# Mutating a nanobody against a Thauera head-tail connector protein

A surface made of helices and long loops poses a mixed chemical problem. Its nonpolar side chains invite burial, but any charges and backbone groups covered along with them need partners to replace the water they lose. The target here was such a protein, the head-tail connector from Thauera (possibly a single domain of it), and the binder was a 126-residue nanobody. All structures and binding effects described here were computed, not measured in a laboratory.

Target sequence: MSPSLTDLKAFLRVTHDDDDALLTRLMGSALREALAWMDDARLPAVPGPAVEVDLPEDVVQGAFLLVQADYDGDPAKREGYRKAACSLLRPYSKVL

Starting nanobody: QVQLQESGGGLVQAGGSLRLSCAASERTDSIKITGWFRQGPGKEREFAAAINSSGENTYYADSVKGRFTISRDNDKNTVYLQMNSLKPDDTAVYYCAASLDDYPYLVSYSFLYDYWGQGTQVTVSS

Modelled complex:
């Protein structure tokens, strides 16, 4: 699954365009964080050159939750979103 | 700050060819991946092709494989997209983008790319 800004906005229930640059930046950060946790041996093999790679859907959903944690702005909800993201990413994780 | 400048767009008949160029404005030893994305009328922006800094790894969307070839000239700090056998569905604004990270899993994801050009229009008439 290749996430789009439209998919992210639907997940967050954002209906305006005012934060598109912010959301794009947050999604880039979220994907980098998710991949930093992961064991490459547990992800789909990267095919050789000339092949597009799709991330697992639960990795994408985990990244969406990481974006939600930073975008929502409520510190009380942030840990819940990050915990849910960790739950989705754990099957691919290097860490225990 | 890296600035990217696309060139080579234009109007072409179906079956024709174009070569797009993406020149970086500064020394770019930190750029690890350069990619091309495109956005057709009424569509979301989509990945077309990418190349790593050494040129050893190239990546293509299924929709362009066999027709498009990405290459680079490190002496000119320029990445090229050779587009052959063009179809009306290839009509789009083509964007050059650059990332400081070499994550093969993310090369097709626009969110990987930190720097973007302004875009060049490619129009393929039937």
């Amino acid at each position: 699954m290749s996430p789009s800004l439209t998919d992210l906005k639907a997940f967050l229930r954002v209906t305006h365009d005012d934060d598109d640059a912010l959301l794009t930046r947050l999604m880039g950060s979220a994907l980098r964080e998710a991949l930093a946790w992961m064991d490459d041996a547990r992800l789909p093999a990267v095919p050789g050159p000339a092949v597009e790679v799709d991330l697992p859907e639960d990795v994408v959903q985990g990244a969406f939750l990481l974006v939600q944690a930073d975008y929502d702005g409520d510190p009380a909800k942030r840990e819940g979103y990050r915990k849910a993201a960790c739950s989705l990413l754990r099957p691919y994780s290097k860490v225990l | 700050q890296v600035q990217l400048q696309e060139s080579g767009g234009g109007l072409v008949q179906a079956g024709g060819s174009l070569r797009l160029s993406c020149a970086a404005s500064e020394r770019t030893d930190s750029i690890k991946i350069t990619g091309w994305f495109r956005q057709g009328p009424g569509k979301e922006r989509e990945f077309a092709a990418a190349i790593n800094s050494s040129g050893e790894n190239t990546y293509y969307a299924d929709s362009v494989k066999g027709r498009f070839t990405i290459s680079r000239d490190n002496d000119k700090n320029t990445v090229y997209l050779q587009m052959n056998s063009l179809k009306p569905d290839d009509t789009a604004v083509y964007y050059c983008a650059a990332s400081l990270d070499d994550y093969p899993y993310l090369v097709s994801y626009s969110f990987l790319y930190d720097y973007w050009g302004q875009g060049t229009q490619v129009t393929v008439s039937s």

Numbering is sequential along each chain and follows no antibody scheme. Each design was made from the best one so far, the working design. The starting nanobody had no reliably modelled pose, so its contacts were unknown.

## Design 1: Y109F+F111E

Two aromatic residues in the binder's CDR3 loop changed: Y109 lost its hydroxyl and F111 became an acid. Applied to this binder, Y109F+F111E yielded a looser predicted binder. The variant had no dependable pose either, so contacts could not explain the decline.

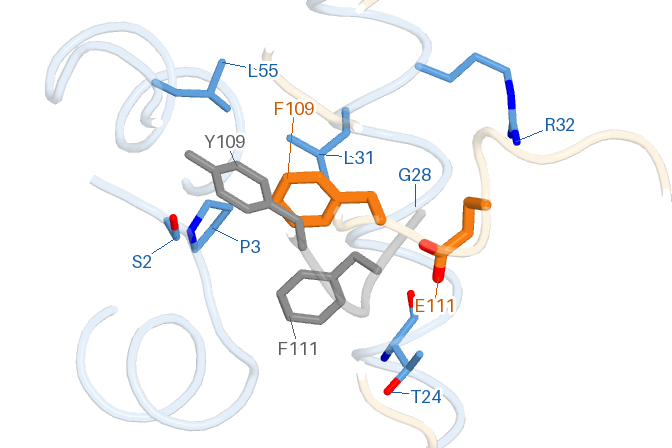
Y109F+F111E near target P3, T24, L31 and R32, with old side chains gray, new ones orange and target residues blue. The close-ups each come from a single predicted structure, whose polar contacts are dashed; some don't hold up in repeat predictions, and the text doesn't count them.

## Design 2: Y109R+F111G

At the same positions, Y109 became a cation and F111 lost its side chain. The prediction for Y109R+F111G was a worse binder. Its placement remained uncertain, although removing two rings may have cost useful packing surface.

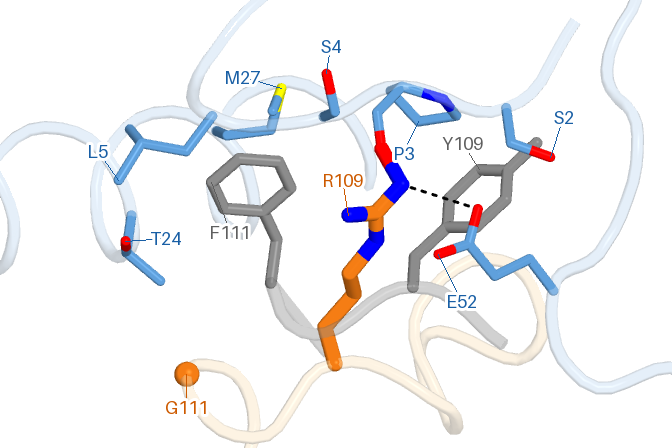
Y109R+F111G near target P3, L5, T24 and M27.

## Design 3: Y105E+L112Q

CDR3 residues Y105 and L112, with no known partners, became more polar. Against the target, Y105E+L112Q made for a worse binder in the calculation. No clear pose emerged. Polar groups cost more to bury, which may have contributed.

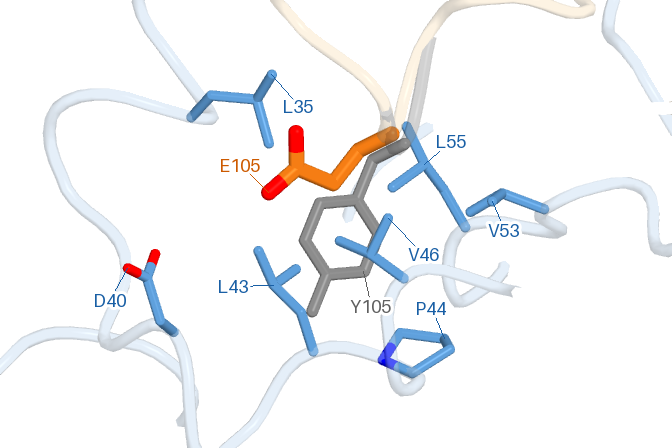
Y105E near target L35, D40, L43 and V53.

## Design 4: Y105L+F111H

The binder's Y105 became aliphatic and F111 took a smaller, polar ring. The Y105L+F111H variant showed reduced predicted binding. Again there were no trustworthy contacts to interpret.

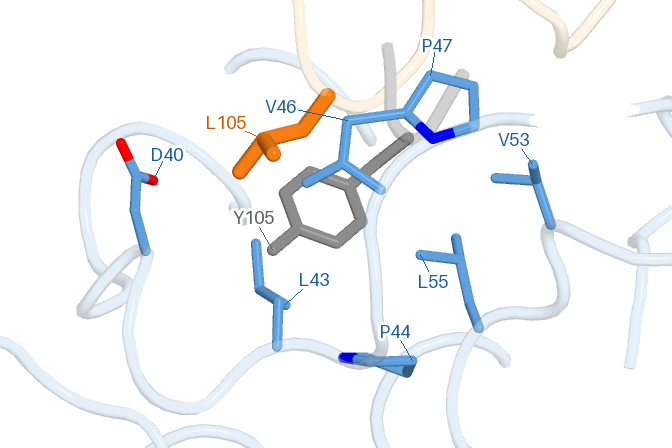
Y105L near target L43, P44, V46 and V53.

## Design 5: S53F+Y109K

The binder gained a ring in place of S53 in CDR2, while Y109 became a flexible cation. S53F+Y109K yielded a binder predicted to be about equivalent to the working design. The pose stayed unresolved, and neither mutation was kept.

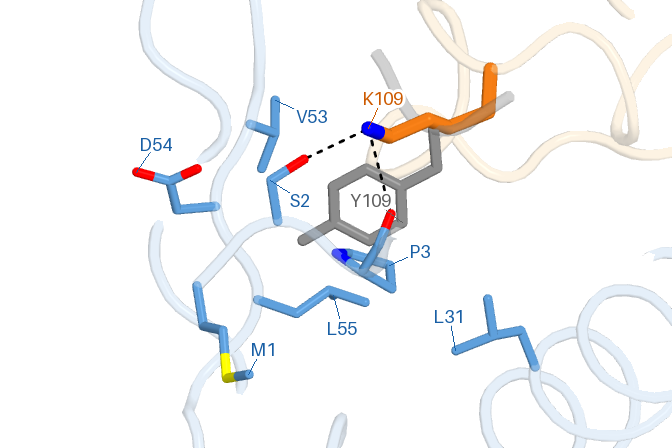
Y109K near target S2, P3, L31 and L55.

## Design 6: F111D+D114N

This pair effectively moved a negative charge within CDR3, from position 114 to 111. For F111D+D114N, the computed result was a worse binder. Without a settled pose the cause was unclear, and the starting sequence remained the working design.

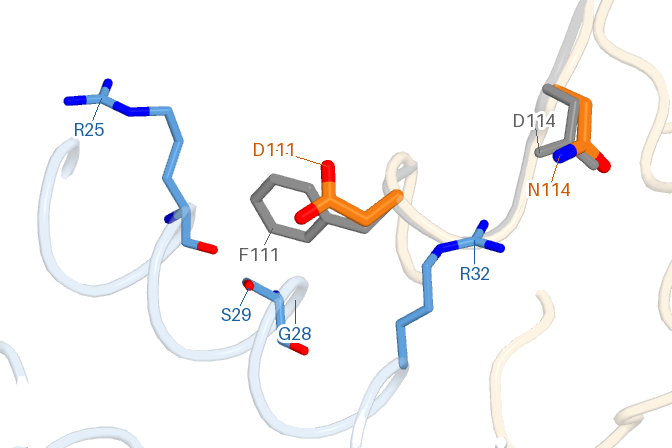
F111D+D114N near target R25, G28, S29 and R32, with the old binder laid onto the new pose.

## Design 7: T58D+S108H

Two small hydroxyl residues with unknown contacts were replaced, T58 in CDR2 and S108 in CDR3. Against the target, T58D+S108H made for a far better predicted binder and became the working design.

A defined pose appeared. Binder H108 packed on target E52 and hydrogen-bonded to D54 and the backbone of V53, while its own backbone bonded to S2. D58 made no consistent contact. Histidine can both pack and donate hydrogen bonds, so it plausibly suited this acidic loop, though the two mutations were not separated.

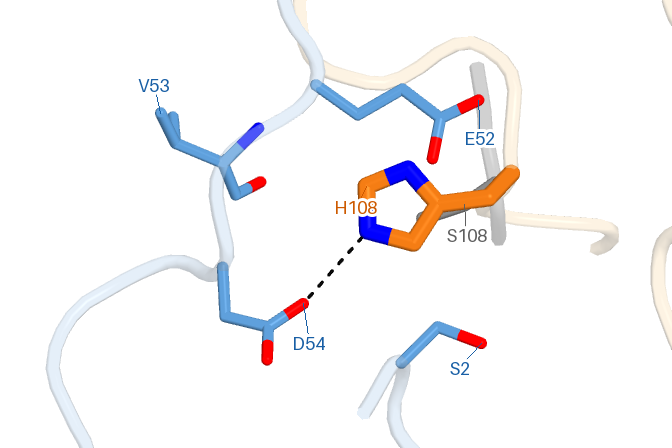
S108H with target S2, E52, V53 and D54.

## Design 8: L106Q+S110A

In CDR3, L106 had packed on target L35 and L55, while S110 had no lasting contact. The L106Q+S110A variant showed improved predicted binding, and both mutations were carried forward.

Q106 gave up L35 but still packed on L55, and it added a hydrogen bond to the backbone of target V53. A110 remained without a partner. Glutamine may have helped by pairing a nonpolar stem with an amide able to satisfy exposed backbone, but a contribution from A110 could not be excluded.

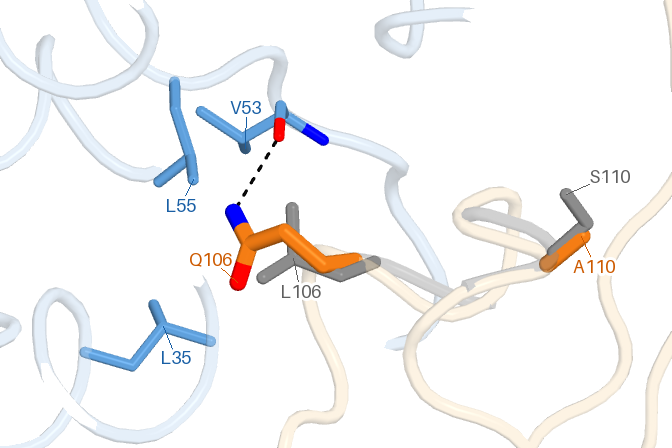
L106Q+S110A with target L35, V53 and L55.

## Design 9: H108R+D114A

Binder H108 had packed on target E52 and bonded to D54, and D114 had formed a salt bridge with the helical residue R32. Applied to this binder, H108R+D114A yielded a much looser predicted binder, with no reliable pose. Alanine could not preserve the salt bridge, and arginine may have been too long for the histidine's place.

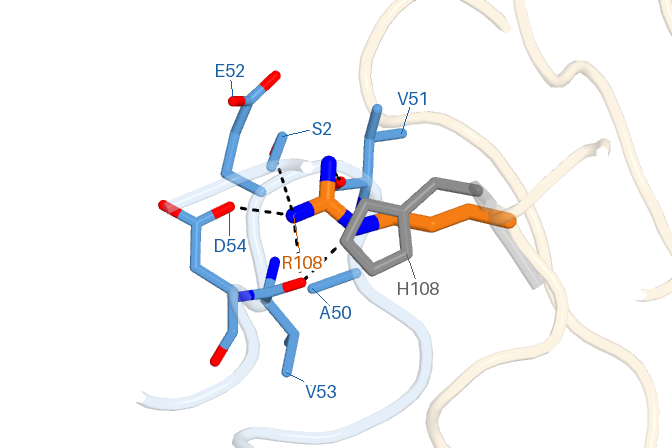
H108R near target E52, V53 and D54.

## Design 10: Q106L+H108S

Two CDR3 positions reverted to their starting residues. Q106 had contacted target V53 and L55, and H108 had contacted E52 and D54. The prediction for Q106L+H108S was a worse binder.

L106 regained its packing on L35 and L55, and S108 touched and hydrogen-bonded to E52. The side-chain bonds to V53 and D54 were gone, however, and their combined loss probably outweighed the recovered packing.

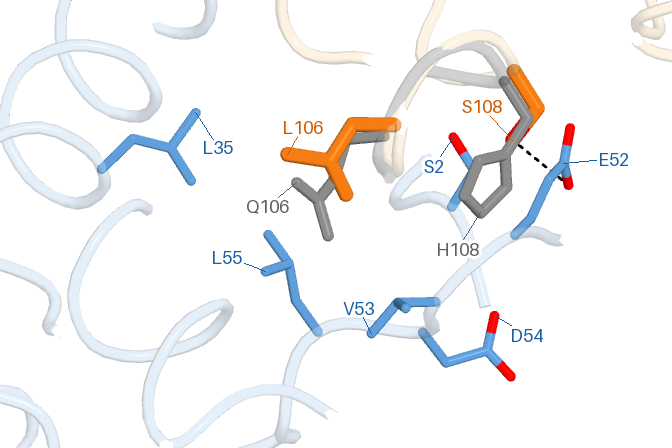
Q106L+H108S with target L35, E52, V53, D54 and L55.

## Design 11: N57L+Y59M

In CDR2, N57 had rested on target P49, and Y59 on A50 and E52. Against the target, N57L+Y59M made for a far worse binder in the model, and the pose became uncertain. Generic hydrophobic side chains apparently could not replace the shape or polarity of the amide and ring along this loop.

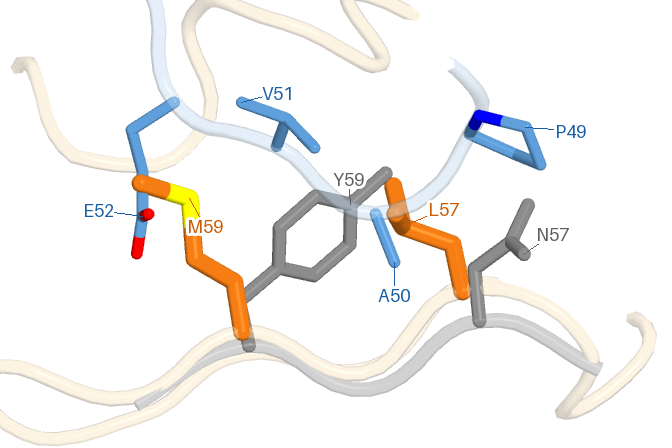
N57L+Y59M near target P49, A50, V51 and E52, with the variant laid onto the earlier design's pose.

## Design 12: Y103R+H108K

Two CDR3 rings became cations. Y103 had packed on target R32 and L35, while H108 had engaged E52 and D54. The Y103R+H108K variant showed greatly reduced predicted binding.

R103 formed a salt bridge with target D40 and both packed on L35 and bonded to its backbone. K108 formed salt bridges with E52 and D54. Binder Y59, P104 and Y105 also gained some packing. However, binder D101 lost its salt bridge to R32, and Y105 and Q106 lost their bonds to the V53 backbone. The new charge pairs seemed to come at the expense of the loop's overall fit.

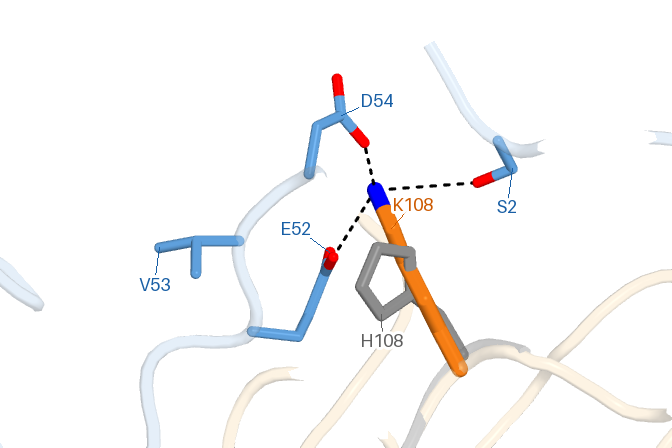
H108K with target S2, E52, V53 and D54.

## Design 13: D58W+D101S

Binder D58 in CDR2 had only grazed target A50, while D101 in CDR3 had formed a salt bridge with R32. Applied to this binder, D58W+D101S yielded a tighter predicted binder, which became the working design.

W58 packed on target G48 and P49 and made a backbone-to-backbone hydrogen bond with A50. Next to it, binder E56 paired with the G48 backbone, and N57 bonded to the backbones of V46 and G48. S101 still reached R32, now through a hydrogen bond. The broad indole probably suited the glycine-proline surface and helped align CDR2, although its effect was not isolated from that of S101.

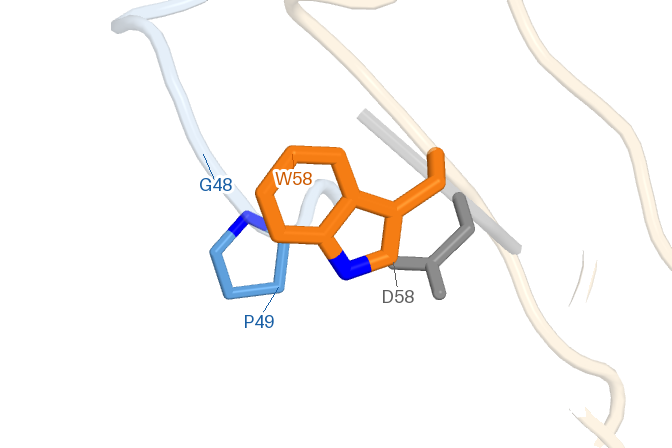
D58W with target G48 and P49.

## Design 14: P104L+L112N

In CDR3, P104 had lightly brushed target A41, R42, L43 and A45. L112 had packed on L31, R32 and L35, with its backbone bonded to R32. For P104L+L112N, the computed result was a far worse binder. No dependable pose remained. Asparagine was probably a poor match for the leucine-rich helix face, and losing proline may have loosened CDR3.

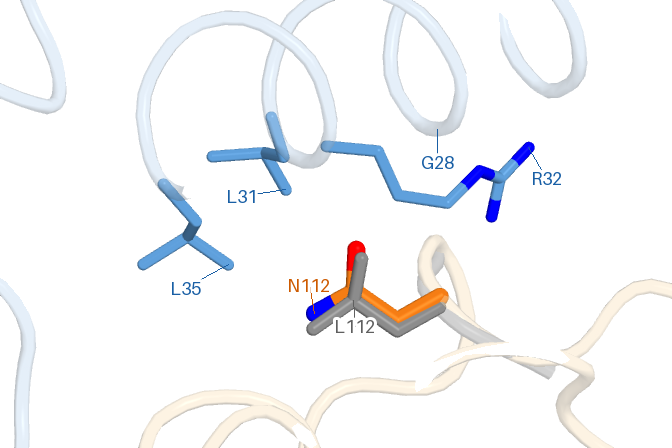
L112N near target G28, L31, R32 and L35.

## Design 15: Y59T+P104R

Binder Y59 had packed on target A50 and V51, while P104 had made only glancing contacts. Against the target, Y59T+P104R made for a far worse predicted binder.

T59 merely skimmed A50 and E52, and R104 did the same with L43, P44, A50 and V51. Binder F47 gained packing on E52, but Y103 lost target R42, and Y105 lost its contacts with P44 and A45. These neighboring losses suggested that proline had been shaping CDR3, although the missing Y59 ring may also have mattered.

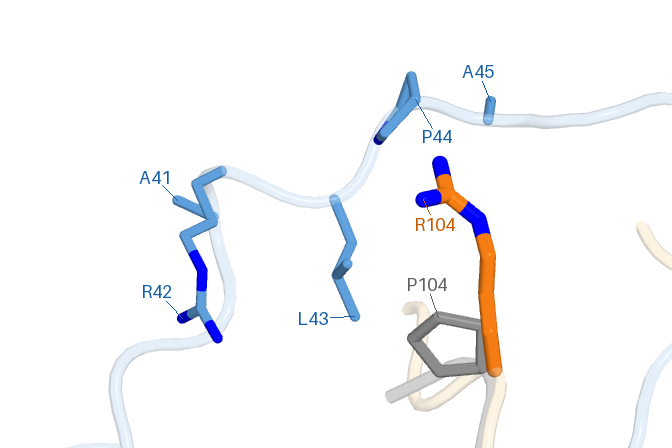
P104R with target A41, R42, L43, P44 and A45.

## Design 16: E56F+F111T

In CDR2, E56 had bonded to target G48 through its backbone. In CDR3, F111 had nestled among P3, S4, L5, T24, M27 and L31. The E56F+F111T variant showed sharply reduced predicted binding and no secure pose. Threonine was likely too small and polar to fill this largely hydrophobic pocket. The effect of F56 could not be separated.

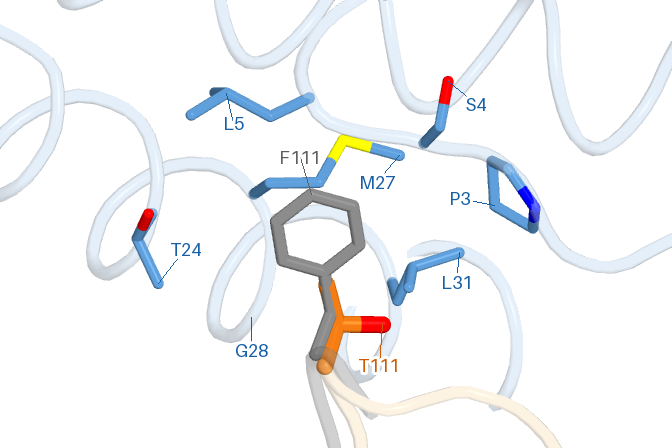
F111T near target P3, L5, T24, M27 and L31, with the variant laid onto the earlier design's pose.

## Design 17: N57D+Y109R

Binder N57 had bonded to the backbones of target V46 and G48. Y109 had packed on S2, P3, L31 and L55 and bonded to the L55 backbone. Applied to this binder, N57D+Y109R yielded a much looser predicted binder that could not be placed reliably. Aspartate lacks asparagine's hydrogen-bond donor, and arginine put a charge into mostly nonpolar surroundings. Either could have been responsible.

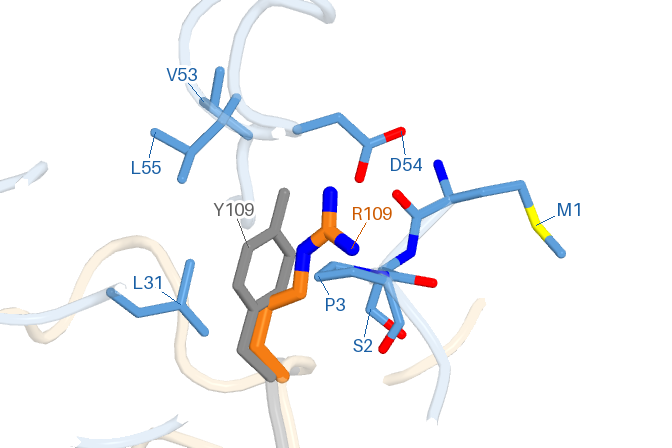
Y109R near target S2, P3, L31 and L55, with the variant laid onto the earlier design's pose.

## Design 18: W58P+H108S

Binder W58 had covered target G48 and P49 and paired with the A50 backbone. H108 had packed on E52 and V53 and bonded to D54. The prediction for W58P+H108S was a far worse binder.

P58 hardly reached A50, and binder E56 and N57 lost their bonds to G48 and V46, respectively. S108 bonded to E52 rather than D54. Binder Y59 and V107 also picked up E52, and Y103 shifted from target R42 to R32. Proline has neither a broad aromatic face nor a backbone NH, which probably weakened the CDR2 pairing and compounded the loss of histidine.

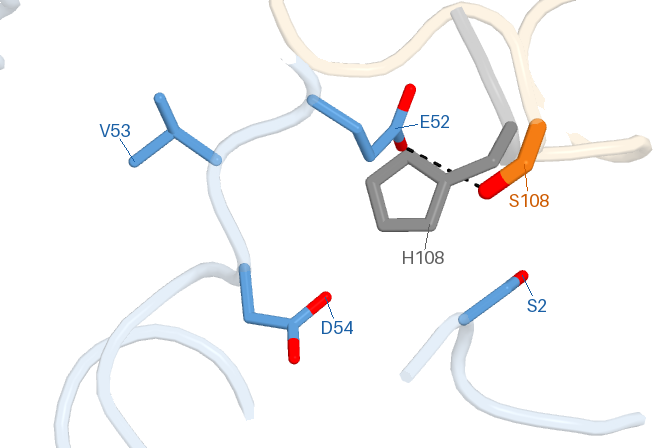
H108S with target S2, E52, V53 and D54.

## Design 19: D102Y+Y109K

In CDR3, D102 had only brushed target R42, whereas Y109 had bridged the target's N-terminus, L31 and L55. Against the target, D102Y+Y109K made for a far worse predicted binder, without a convincing pose. Lysine probably could not reproduce the ring's packing, though Y102 may have contributed. Y109K had been part of a neutral pair in design 5, but that comparison involved no established interface to lose.

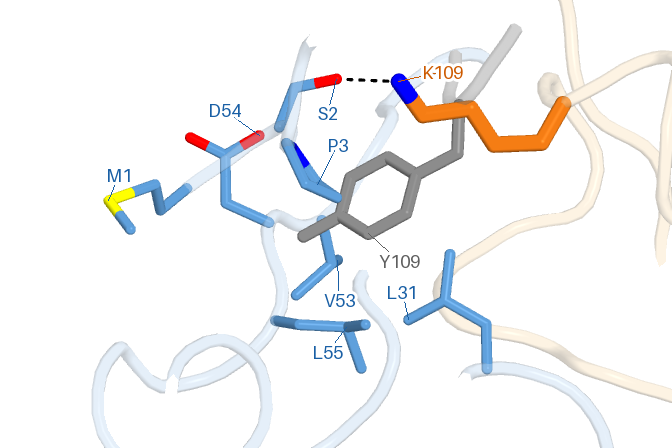
Y109K near target S2, P3, L31 and L55.

## The final design

Design 13 was the best overall. It carried T58W+D101S+L106Q+S108H+S110A relative to the start, had a confidently modelled interface, and was predicted to bind far better than the starting nanobody.

Final sequence: QVQLQESGGGLVQAGGSLRLSCAASERTDSIKITGWFRQGPGKEREFAAAINSSGENWYYADSVKGRFTISRDNDKNTVYLQMNSLKPDDTAVYYCAASLSDYPYQVHYAFLYDYWGQGTQVTVSS

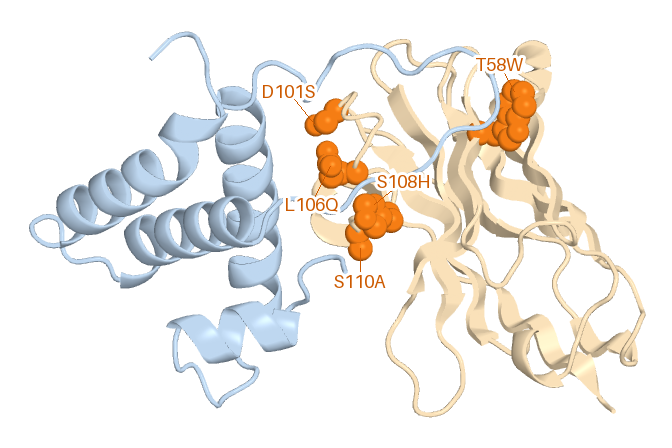
The whole final complex, with the target pale blue, the binder pale orange and side chains that differ from the start as orange spheres.

## What this target wants from a binder

Mutations came in pairs, so preferences at single positions remained inferences. On the target's helices and N-terminus, the predictions favored hydrophobic CDR3 residues: F111 in the pocket around L5, M27 and L31, Y109 between P3, L31 and L55, and L112 against L31 and L35. Target R32 was met by an acid at binder position 114 and a small hydrogen-bonding residue at 101.

Along the target's long loop, they favored packing combined with hydrogen bonds, many of them to backbone. In CDR2, that meant the backbone of E56, an amide at 57, tryptophan at 58 and tyrosine at 59. In CDR3, it meant tyrosines at 103 and 105 flanking P104, glutamine at 106 reaching the V53 backbone, and histidine at 108 meeting E52 and D54.

The predictions disfavored shrinking or charging the hydrophobic anchors, removing P104 or placing proline at 58. They also disfavored long cations at 103 and 108, even where these formed new salt bridges.